The binder covered a surface of ribosome-binding factor A formed by a helix and the neighbouring strands, where exposed nonpolar side chains lay among serines, threonines and a few charged residues. The target came from an unclassified gammaproteobacterium, and the binder was a 64-residue miniprotein with two helices. All structures and outcomes described here were predicted by a model, and none was measured experimentally.

Target sequence: MAKEFSRSRRVADLIQRELAGLIQRDIQDHDLGMVTLSTIDVSPDLKNAKVFFTCIGNTATLEQVVVRLNAHIGQFRHELSKTLILRSVPKLKFVYDYSLDRANKLTSLIDSLHIDASDTEQNPDQQD

Starting binder: SEEAAREFLAKIRRLMRRLRRLYRRIRRAKGNSPRARELLREIKRLLISLSNIYMSIREFMRQQ

Predicted starting complex, target first:
Amino acid sequence: MAKEFSRSRRVADLIQRELAGLIQRDIQDHDLGMVTLSTIDVSPDLKNAKVFFTCIGNTATLEQVVVRLNAHIGQFRHELSKTLILRSVPKLKFVYDYSLDRANKLTSLIDSLHIDASDTEQNPDQQD
Amino acid sequence: SEEAAREFLAKIRRLMRRLRRLYRRIRRAKGNSPRARELLREIKRLLISLSNIYMSIREFMRQQ
């Protein structure tokens, strides 16, 4: 158990470093914008890797970006097998990282509450 | 473009700052409730992911 988690983390780190370079080099689709990796989750059995990503300045829709990236999985696995000393490269799956969207939604909710609540509750040190 | 990336970095920094403020407010107000702890964990996960994205964009810009 502990060995598998440590190995999974190490494999994820290796994949992240190499895959980031492959994406920059091999993805020539400017419609995708700048594709950046956020995290990679490698399964304990080392057979599967979820590659979380975001994109900046894309003109393609999010659906199109996900589809196009996942269409390159075979090519990426092949290139990784050349550079990583692994018995078998995990099967990759690109998953969009919605953290930016969730952060925007969460902070927007607070801004709404701030207008209503913090004007009356915030630091009333000048009262009294 | 480099300008777009720079604007995006500024947006990420502002979001992370606002999330840190929210984290502190919830921690102070909600104490130990299971709902509060779940929300605090979500905020921490968002901060980690945004930090990774931020660093990746900075590294990309440095190499250009």
């Amino acid at each position: 158990m502990a060995k598998e988690f440590s190995r999974s983390r190490r494999v994820a780190d290796l994949i992240q470093r190499e895959l980031a370079g492959l994406i920059q080099r091999d993805i020539q689709d400017h419609d995708l914008g700048m594709v950046t990796l956020s995290t990679i989750d490698v399964s304990p059995d080392l057979k599967n890797a979820k590659v979380f990503f975001t994109c900046i300045g894309n003109t393609a829709t999010l659906e199109q970006v996900v589809v196009r990236l996942n269409a390159h999985i075979g090519q990426f696995r092949h290139e990784l097998s050349k550079t990583l000393i692994l018995r078998s490269v995990p099967k990759l799956k690109f998953v969009y990282d919605y953290s930016l969207d969730r952060a925007n939604k969460l902070t927007s909710l607070i801004d709404s509450l701030h207008i209503d609540a913090s004007d009356t509750e915030q630091n009333p040190d000048q009262q009294d | 473009s480099e300008e777009a990336a720079r604007e995006f970095l500024a947006k990420i920094r502002r979001l992370m700052r606002r999330l840190r403020r929210l984290y502190r407010r919830i921690r102070r107000a909600k104490g130990n409730s299971p709902r509060a702890r779940e929300l605090l964990r979500e905020i921490k996960r968002l901060l980690i992911s945004l930090s990774n994205i931020y660093m990746s964009i900075r590294e990309f810009m440095r190499q250009q």

The binder's first helix ran along the target helix from Leu100 to Asp111. Its second helix reached from target Arg102 and Leu106 across to the strands bearing Met34, Ser38 and Thr54. Each candidate was made from, and compared with, the best design up to that point, called the template.

The first candidate combined Leu15→Phe and Leu22→Met in the binder's first helix. Leu15 had rested against target Ala103, Asn104 and Thr107, and Leu22 against target Leu106 and Ile110. Predicted binding was reduced. The phenylalanine exchanged target Thr107 for Leu100, the methionine exchanged target Leu106 for Thr107, and binder Arg18 and Ser49 lost hydrogen bonds. The bulkier ring may have shifted the binder, although neither replacement was tested alone.

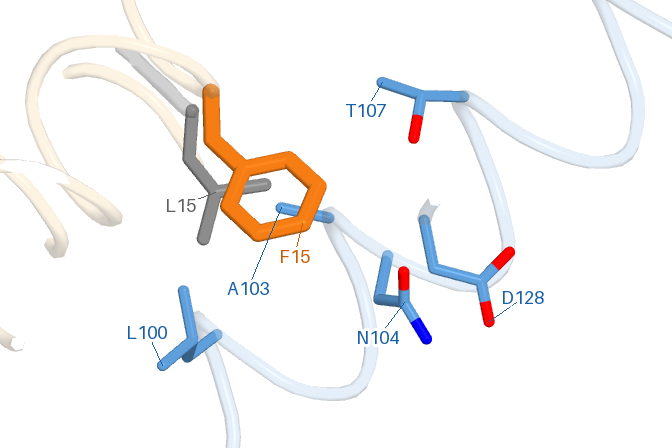
Leu15→Phe with target Leu100, Ala103, Asn104 and Thr107, showing the old side chain in gray, the new one in orange and the target residues in blue. Only one of the repeated predictions is pictured each time, with dashes for its possible hydrogen bonds; the text goes by what most predictions agree on, which may be fewer bonds.

Ile53→Leu altered a second-helix residue that sat on target Ser38 and Thr54. This candidate scored below the template. Leucine reached the same partners, but the hydrogen bond from binder Ser49 to target Asp97 disappeared. Because the two side chains are equal in size, the branching of isoleucine probably fitted the strands better.

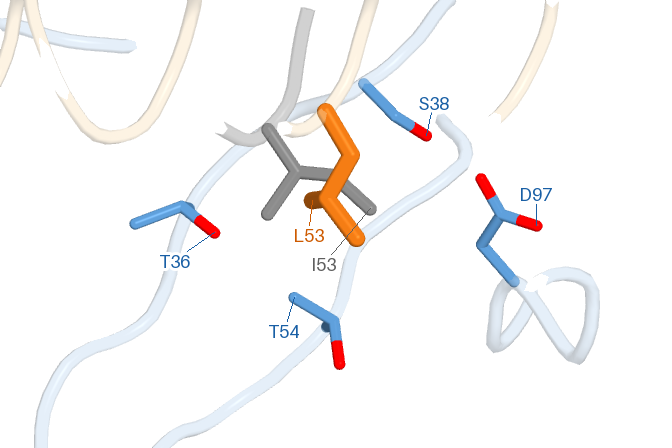
Ile53→Leu beside target Thr36, Ser38, Thr54 and Asp97.

Leu22→Tyr was paired with Phe60→Ala. The leucine had contacted target Leu106 and Ile110, while the phenylalanine, late in the second helix, had covered target Gln24 and Met34. Predicted binding was improved, and the candidate became the template. The tyrosine lay against target Thr107 and Ile110 and hydrogen-bonded to Asp111, whereas the alanine only grazed the target. Either the new polar contact or the removal of a large ring could have been responsible.

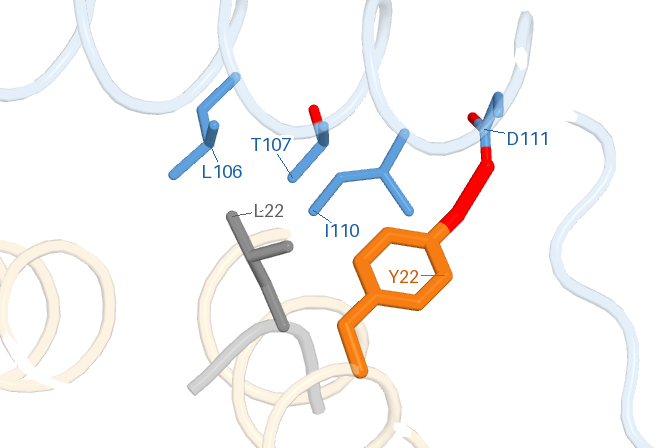
Leu22→Tyr with target Leu106, Thr107, Ile110 and Asp111.

Ser56→Thr added a methyl group to a second-helix residue that hydrogen-bonded to the backbone of target Leu37. The result was a predicted loss. Threonine kept that bond and added packing against target Thr36 and Leu37, so the contacts did not explain the outcome.

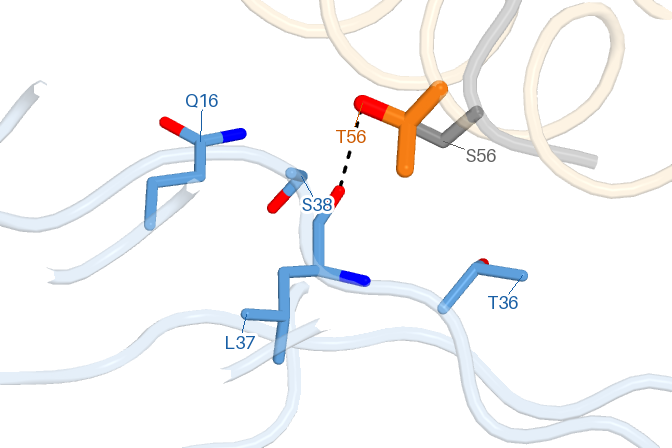
Ser56→Thr near target Thr36, Leu37 and Ser38.

Ile53→Val and Ala60→Pro came together in the second helix, where the isoleucine rested on target Thr54 and the alanine lightly touched target Gln24, Met34 and Thr36. Predicted affinity fell sharply. The binder could not be placed reliably on the target, leaving no new contacts to interpret. Valine may have been too short for the site, and proline, which lacks a backbone amide hydrogen, may have disturbed the helix, but their effects were not separated.

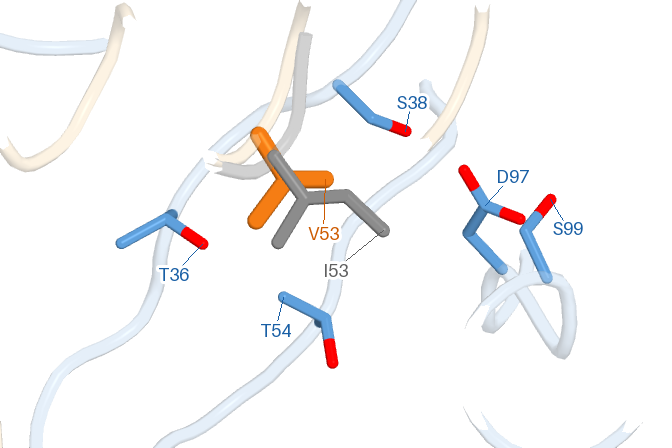
Ile53→Val with target Thr36, Ser38, Thr54 and Asp97.

Asn52→Arg lengthened a second-helix side chain that had lain against target Thr39. Predicted affinity rose, and the replacement was carried forward. The arginine only brushed target Ser38 and Thr39, and binder Ser56 lost its hydrogen bond to the target backbone. These contacts offered no explanation, although arginine's greater preference for helices may have contributed.

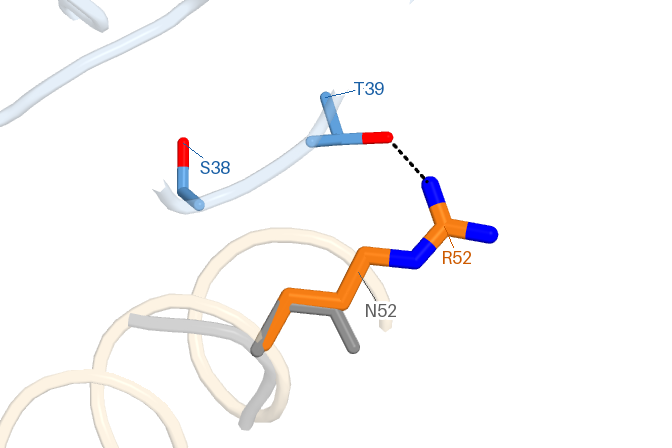
Asn52→Arg beside target Ser38 and Thr39.

Tyr22→Ser removed the ring that contacted target Thr107 and Ile110 and hydrogen-bonded to Asp111. The candidate scored above the template and took its place. Serine still touched target Ile110. Binder Arg18 gained a hydrogen bond to target Thr107 and binder Glu42 a salt bridge to target Arg102, while binder Ser49 lost its bond to target Ser99. The tyrosine was evidently dispensable, and a smaller residue may have let the helices settle more favorably.

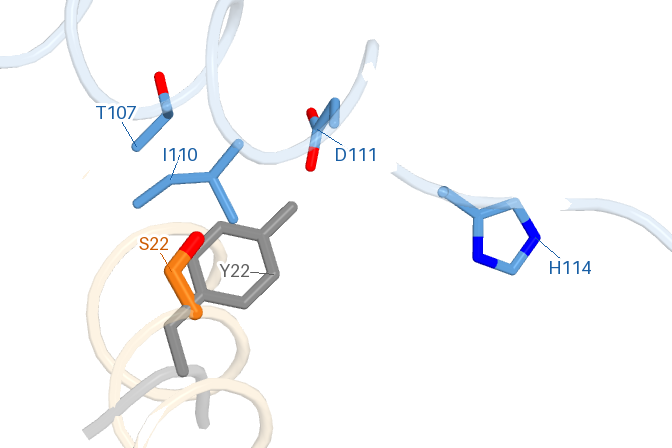
Tyr22→Ser with target Thr107, Ile110 and Asp111.

Ser22→Asp was combined with Ser49→Phe. Binder Ser22 had touched target Ile110, and binder Ser49, in the second helix, had scarcely reached target Ser99. A large predicted loss followed. The aspartate hydrogen-bonded to target Thr107 but placed its negative charge near Asp111, while the phenylalanine pressed against target Ser38, Asp97, Ser99 and Leu100. Charge repulsion and the crowding of a mostly polar patch by a ring were both plausible causes.

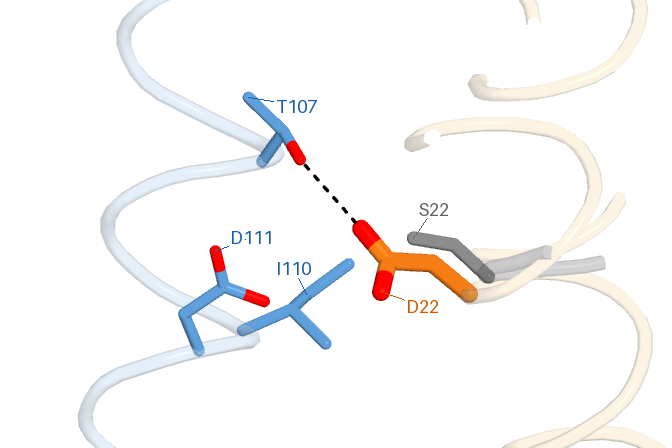
Ser22→Asp near target Thr107, Ile110 and Asp111.

Arg18→Met and Leu46→Ile changed one residue in each binder helix. The arginine had formed a hydrogen bond with target Thr107 and a salt bridge with Asp111, and the leucine had sat on target Ser99, Arg102 and Ala103. Together the replacements were expected to hurt binding. Methionine still lay against target Thr107 but made neither polar interaction, and isoleucine traded target Ser99 for Leu106. The salt bridge from binder Glu42 also vanished. Lost polar contacts were a likely reason, although altered packing could not be excluded.

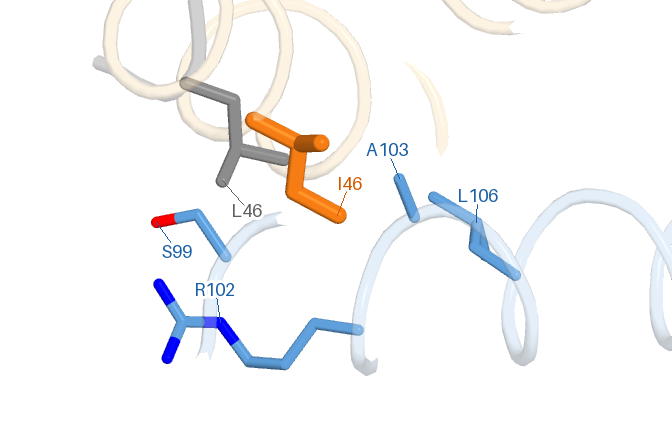
Leu46→Ile with target Ser99, Arg102, Ala103 and Leu106.

The next candidate carried Leu15→Ala and Ser56→Ala. The leucine had contacted target Ala103 and Asn104, while the serine by then only skimmed target Thr36 and Leu37. The pair gave a predicted gain and entered the template. Both alanines made only faint contact, and binder Arg18 acquired a hydrogen bond to target Ser108. Alanine's strong helix preference or a closer approach to the target might account for the gain, which could not be assigned to either position.

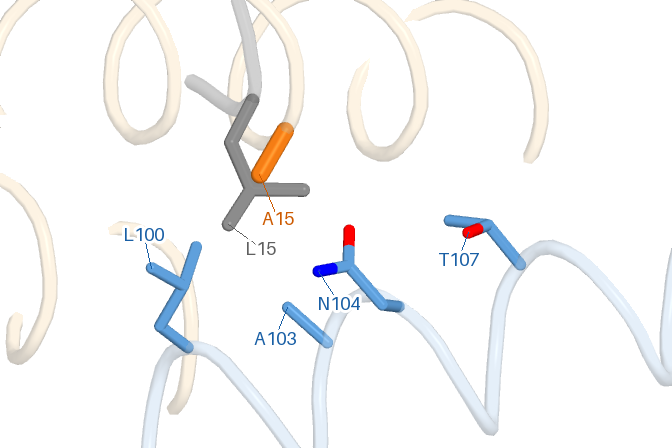
Leu15→Ala beside target Leu100, Ala103, Asn104 and Thr107.

Ser22→Asp then reappeared alongside Arg24→Phe, also in the first helix. The serine had touched target Ile110, and the arginine had formed a salt bridge with target Glu121. Predicted binding was essentially unchanged, and the template was retained. The aspartate again lay near target Asp111, and the phenylalanine found no stable partner. Tolerance of aspartate here suggested that Ser49→Phe had been the main liability in the earlier pairing, although the templates differed.

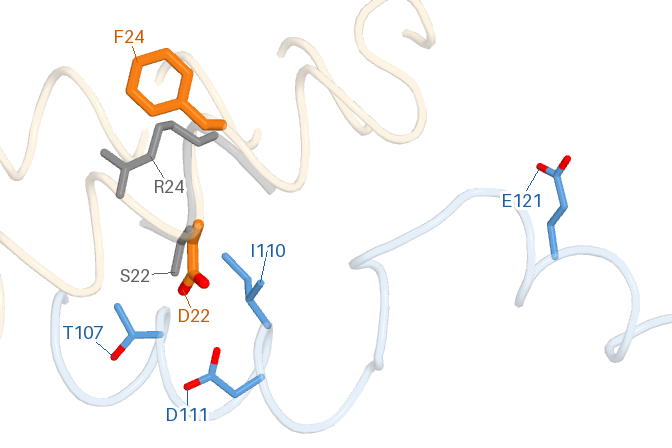
Ser22→Asp and Arg24→Phe with target Thr107, Ile110, Asp111 and Glu121.

Phe8→Tyr and Glu42→Arg affected a first-helix ring lying on target Ile56 and Leu100 and a second-helix glutamate lying against target Leu106. The candidate scored about level with the template and was not adopted. Both new residues kept the same partners. The added hydroxyl apparently left the ring's packing intact, and the charge reversal may have mattered little because the glutamate no longer paired with target Arg102 in this template.

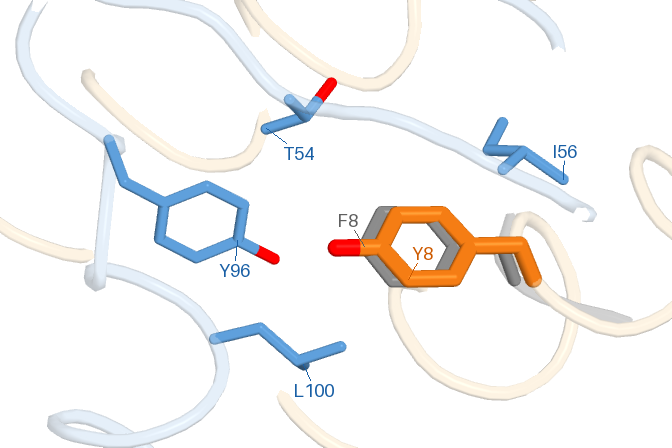
Phe8→Tyr near target Thr54, Ile56, Tyr96 and Leu100.

Arg20→Tyr replaced a first-helix residue that had no persistent contact with the target. Predicted affinity stayed about the same, and arginine was kept. The tyrosine likewise engaged nothing consistently, as would be expected of a position outside the interface.

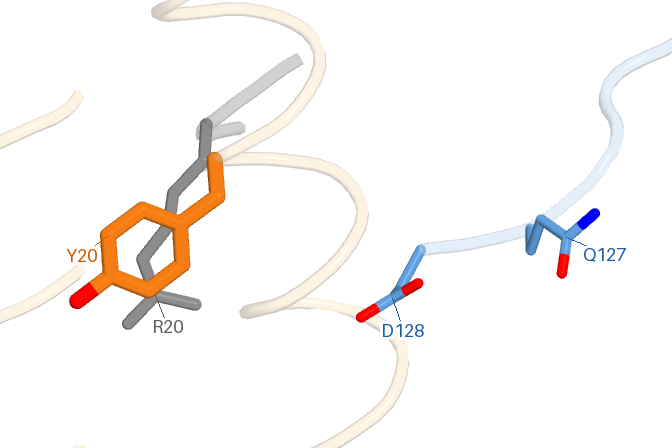
Arg20→Tyr with target Gln127 and Asp128.

Arg24→Tyr exchanged the binder arginine that paired with Glu121 in a target loop. There was no clear predicted gain or loss, so the template stood. Tyrosine, like phenylalanine before it, made no lasting contact. The salt bridge probably contributed little, as is common for charge pairs exposed to water.

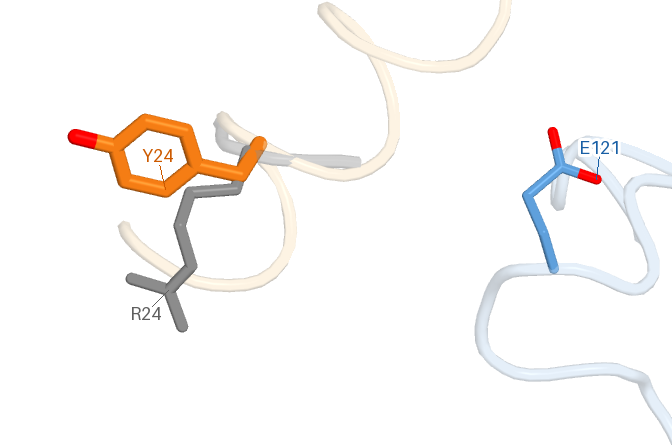
Arg24→Tyr with target Glu121.

Lys11→Met removed the charge from a first-helix residue that just reached target Leu100. Predicted binding was about unchanged, and the replacement was not carried forward. Methionine made fuller contact with that leucine, but the added nonpolar packing seemed too minor to matter.

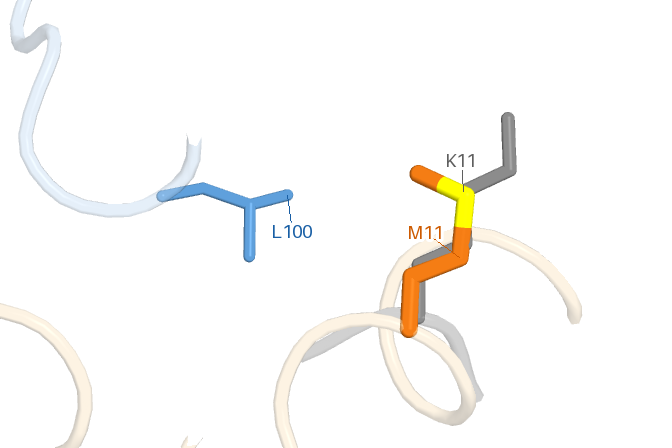
Lys11→Met beside target Leu100.

Ala15→Val enlarged a binder residue in glancing contact with target Leu100, Ala103 and Asn104. It was expected neither to help nor to hurt, and alanine remained. Valine settled against target Leu100 and Ala103, while binder Arg18 lost its bond to target Ser108 and binder Ile53 its contact with target Ser38. These changes may have offset one another.

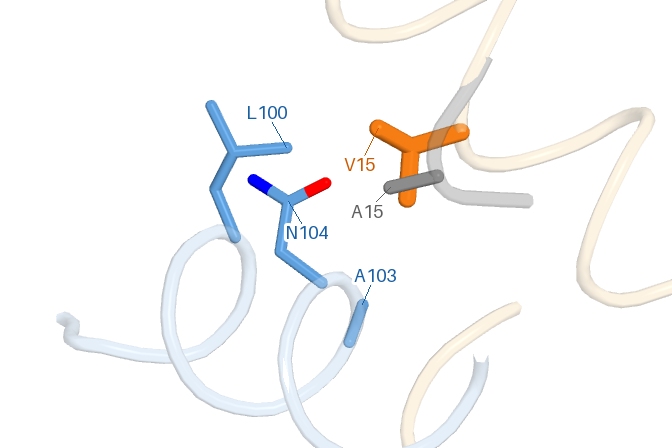
Ala15→Val near target Leu100, Ala103 and Asn104.

Arg20→Leu was tested with Ala56→Pro. The arginine had no regular target partner, and the alanine only skimmed target Thr36 and Leu37. The candidate scored roughly the same as the template, which was kept. Leucine stayed out of the interface, and proline made the same light contacts as alanine. Proline usually disrupts helices, and the contacts did not reveal why it was tolerated here.

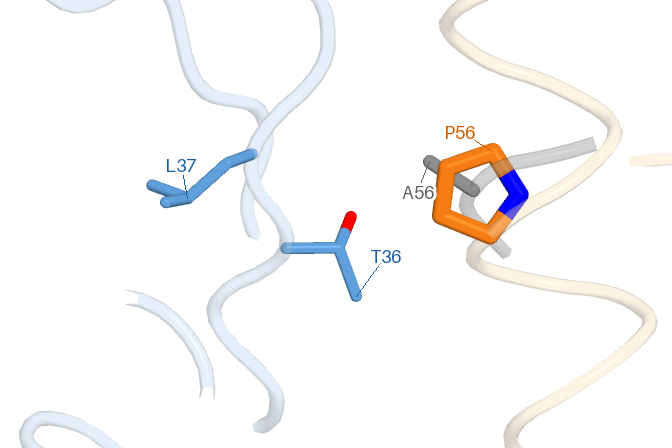
Ala56→Pro beside target Thr36 and Leu37.

The best design overall carried Leu15→Ala, Leu22→Ser (by way of tyrosine), Asn52→Arg, Ser56→Ala and Phe60→Ala. Its predicted binding was greatly improved over the start, and its interface was modelled with confidence.

Final binder: SEEAAREFLAKIRRAMRRLRRSYRRIRRAKGNSPRARELLREIKRLLISLSRIYMAIREAMRQQ

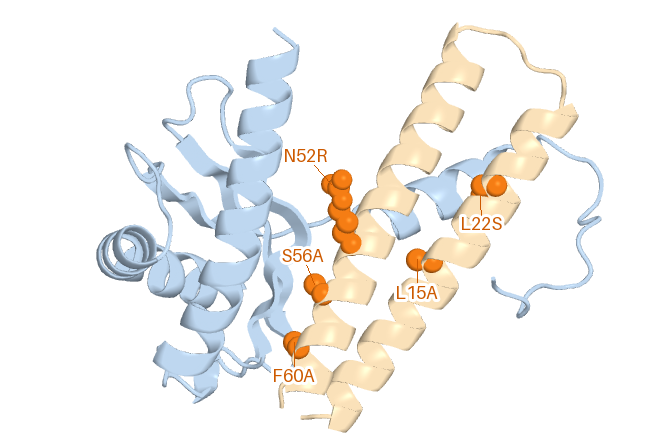
The whole final complex, with the target in pale blue, the binder in pale orange and the side chains that differ from the start as orange spheres.

Taken together, the predictions favored a binder that laid nonpolar side chains across both the helix and the strands of the target. Binder Leu19, Ile26, Leu46 and Leu50 covered the target helix from Ser99 to Ile110, binder Ile53 and Ile57 covered the strands, and an aromatic ring at binder position 8 bridged target Ile56 and Leu100. Shape mattered at position 53, where isoleucine was preferred to leucine. Arginines supplied the polar contacts: binder Arg18 bonded to target Thr107 and Ser108, binder Arg25 paired with target Asp111, and binder Arg52 bonded to target Thr39 despite lying near target Arg9.

Around these residues, the predictions favored small side chains at binder positions 15, 22, 56 and 60, although only serine at 22 was shown to help on its own. They argued against threonine at 56 and, on the evidence of paired replacements, against phenylalanine at 15 or 49, methionine at 18 with isoleucine at 46, and valine at 53 with proline at 60. Binder positions 11, 20, 24 and 42 accepted the replacements tried with little predicted effect.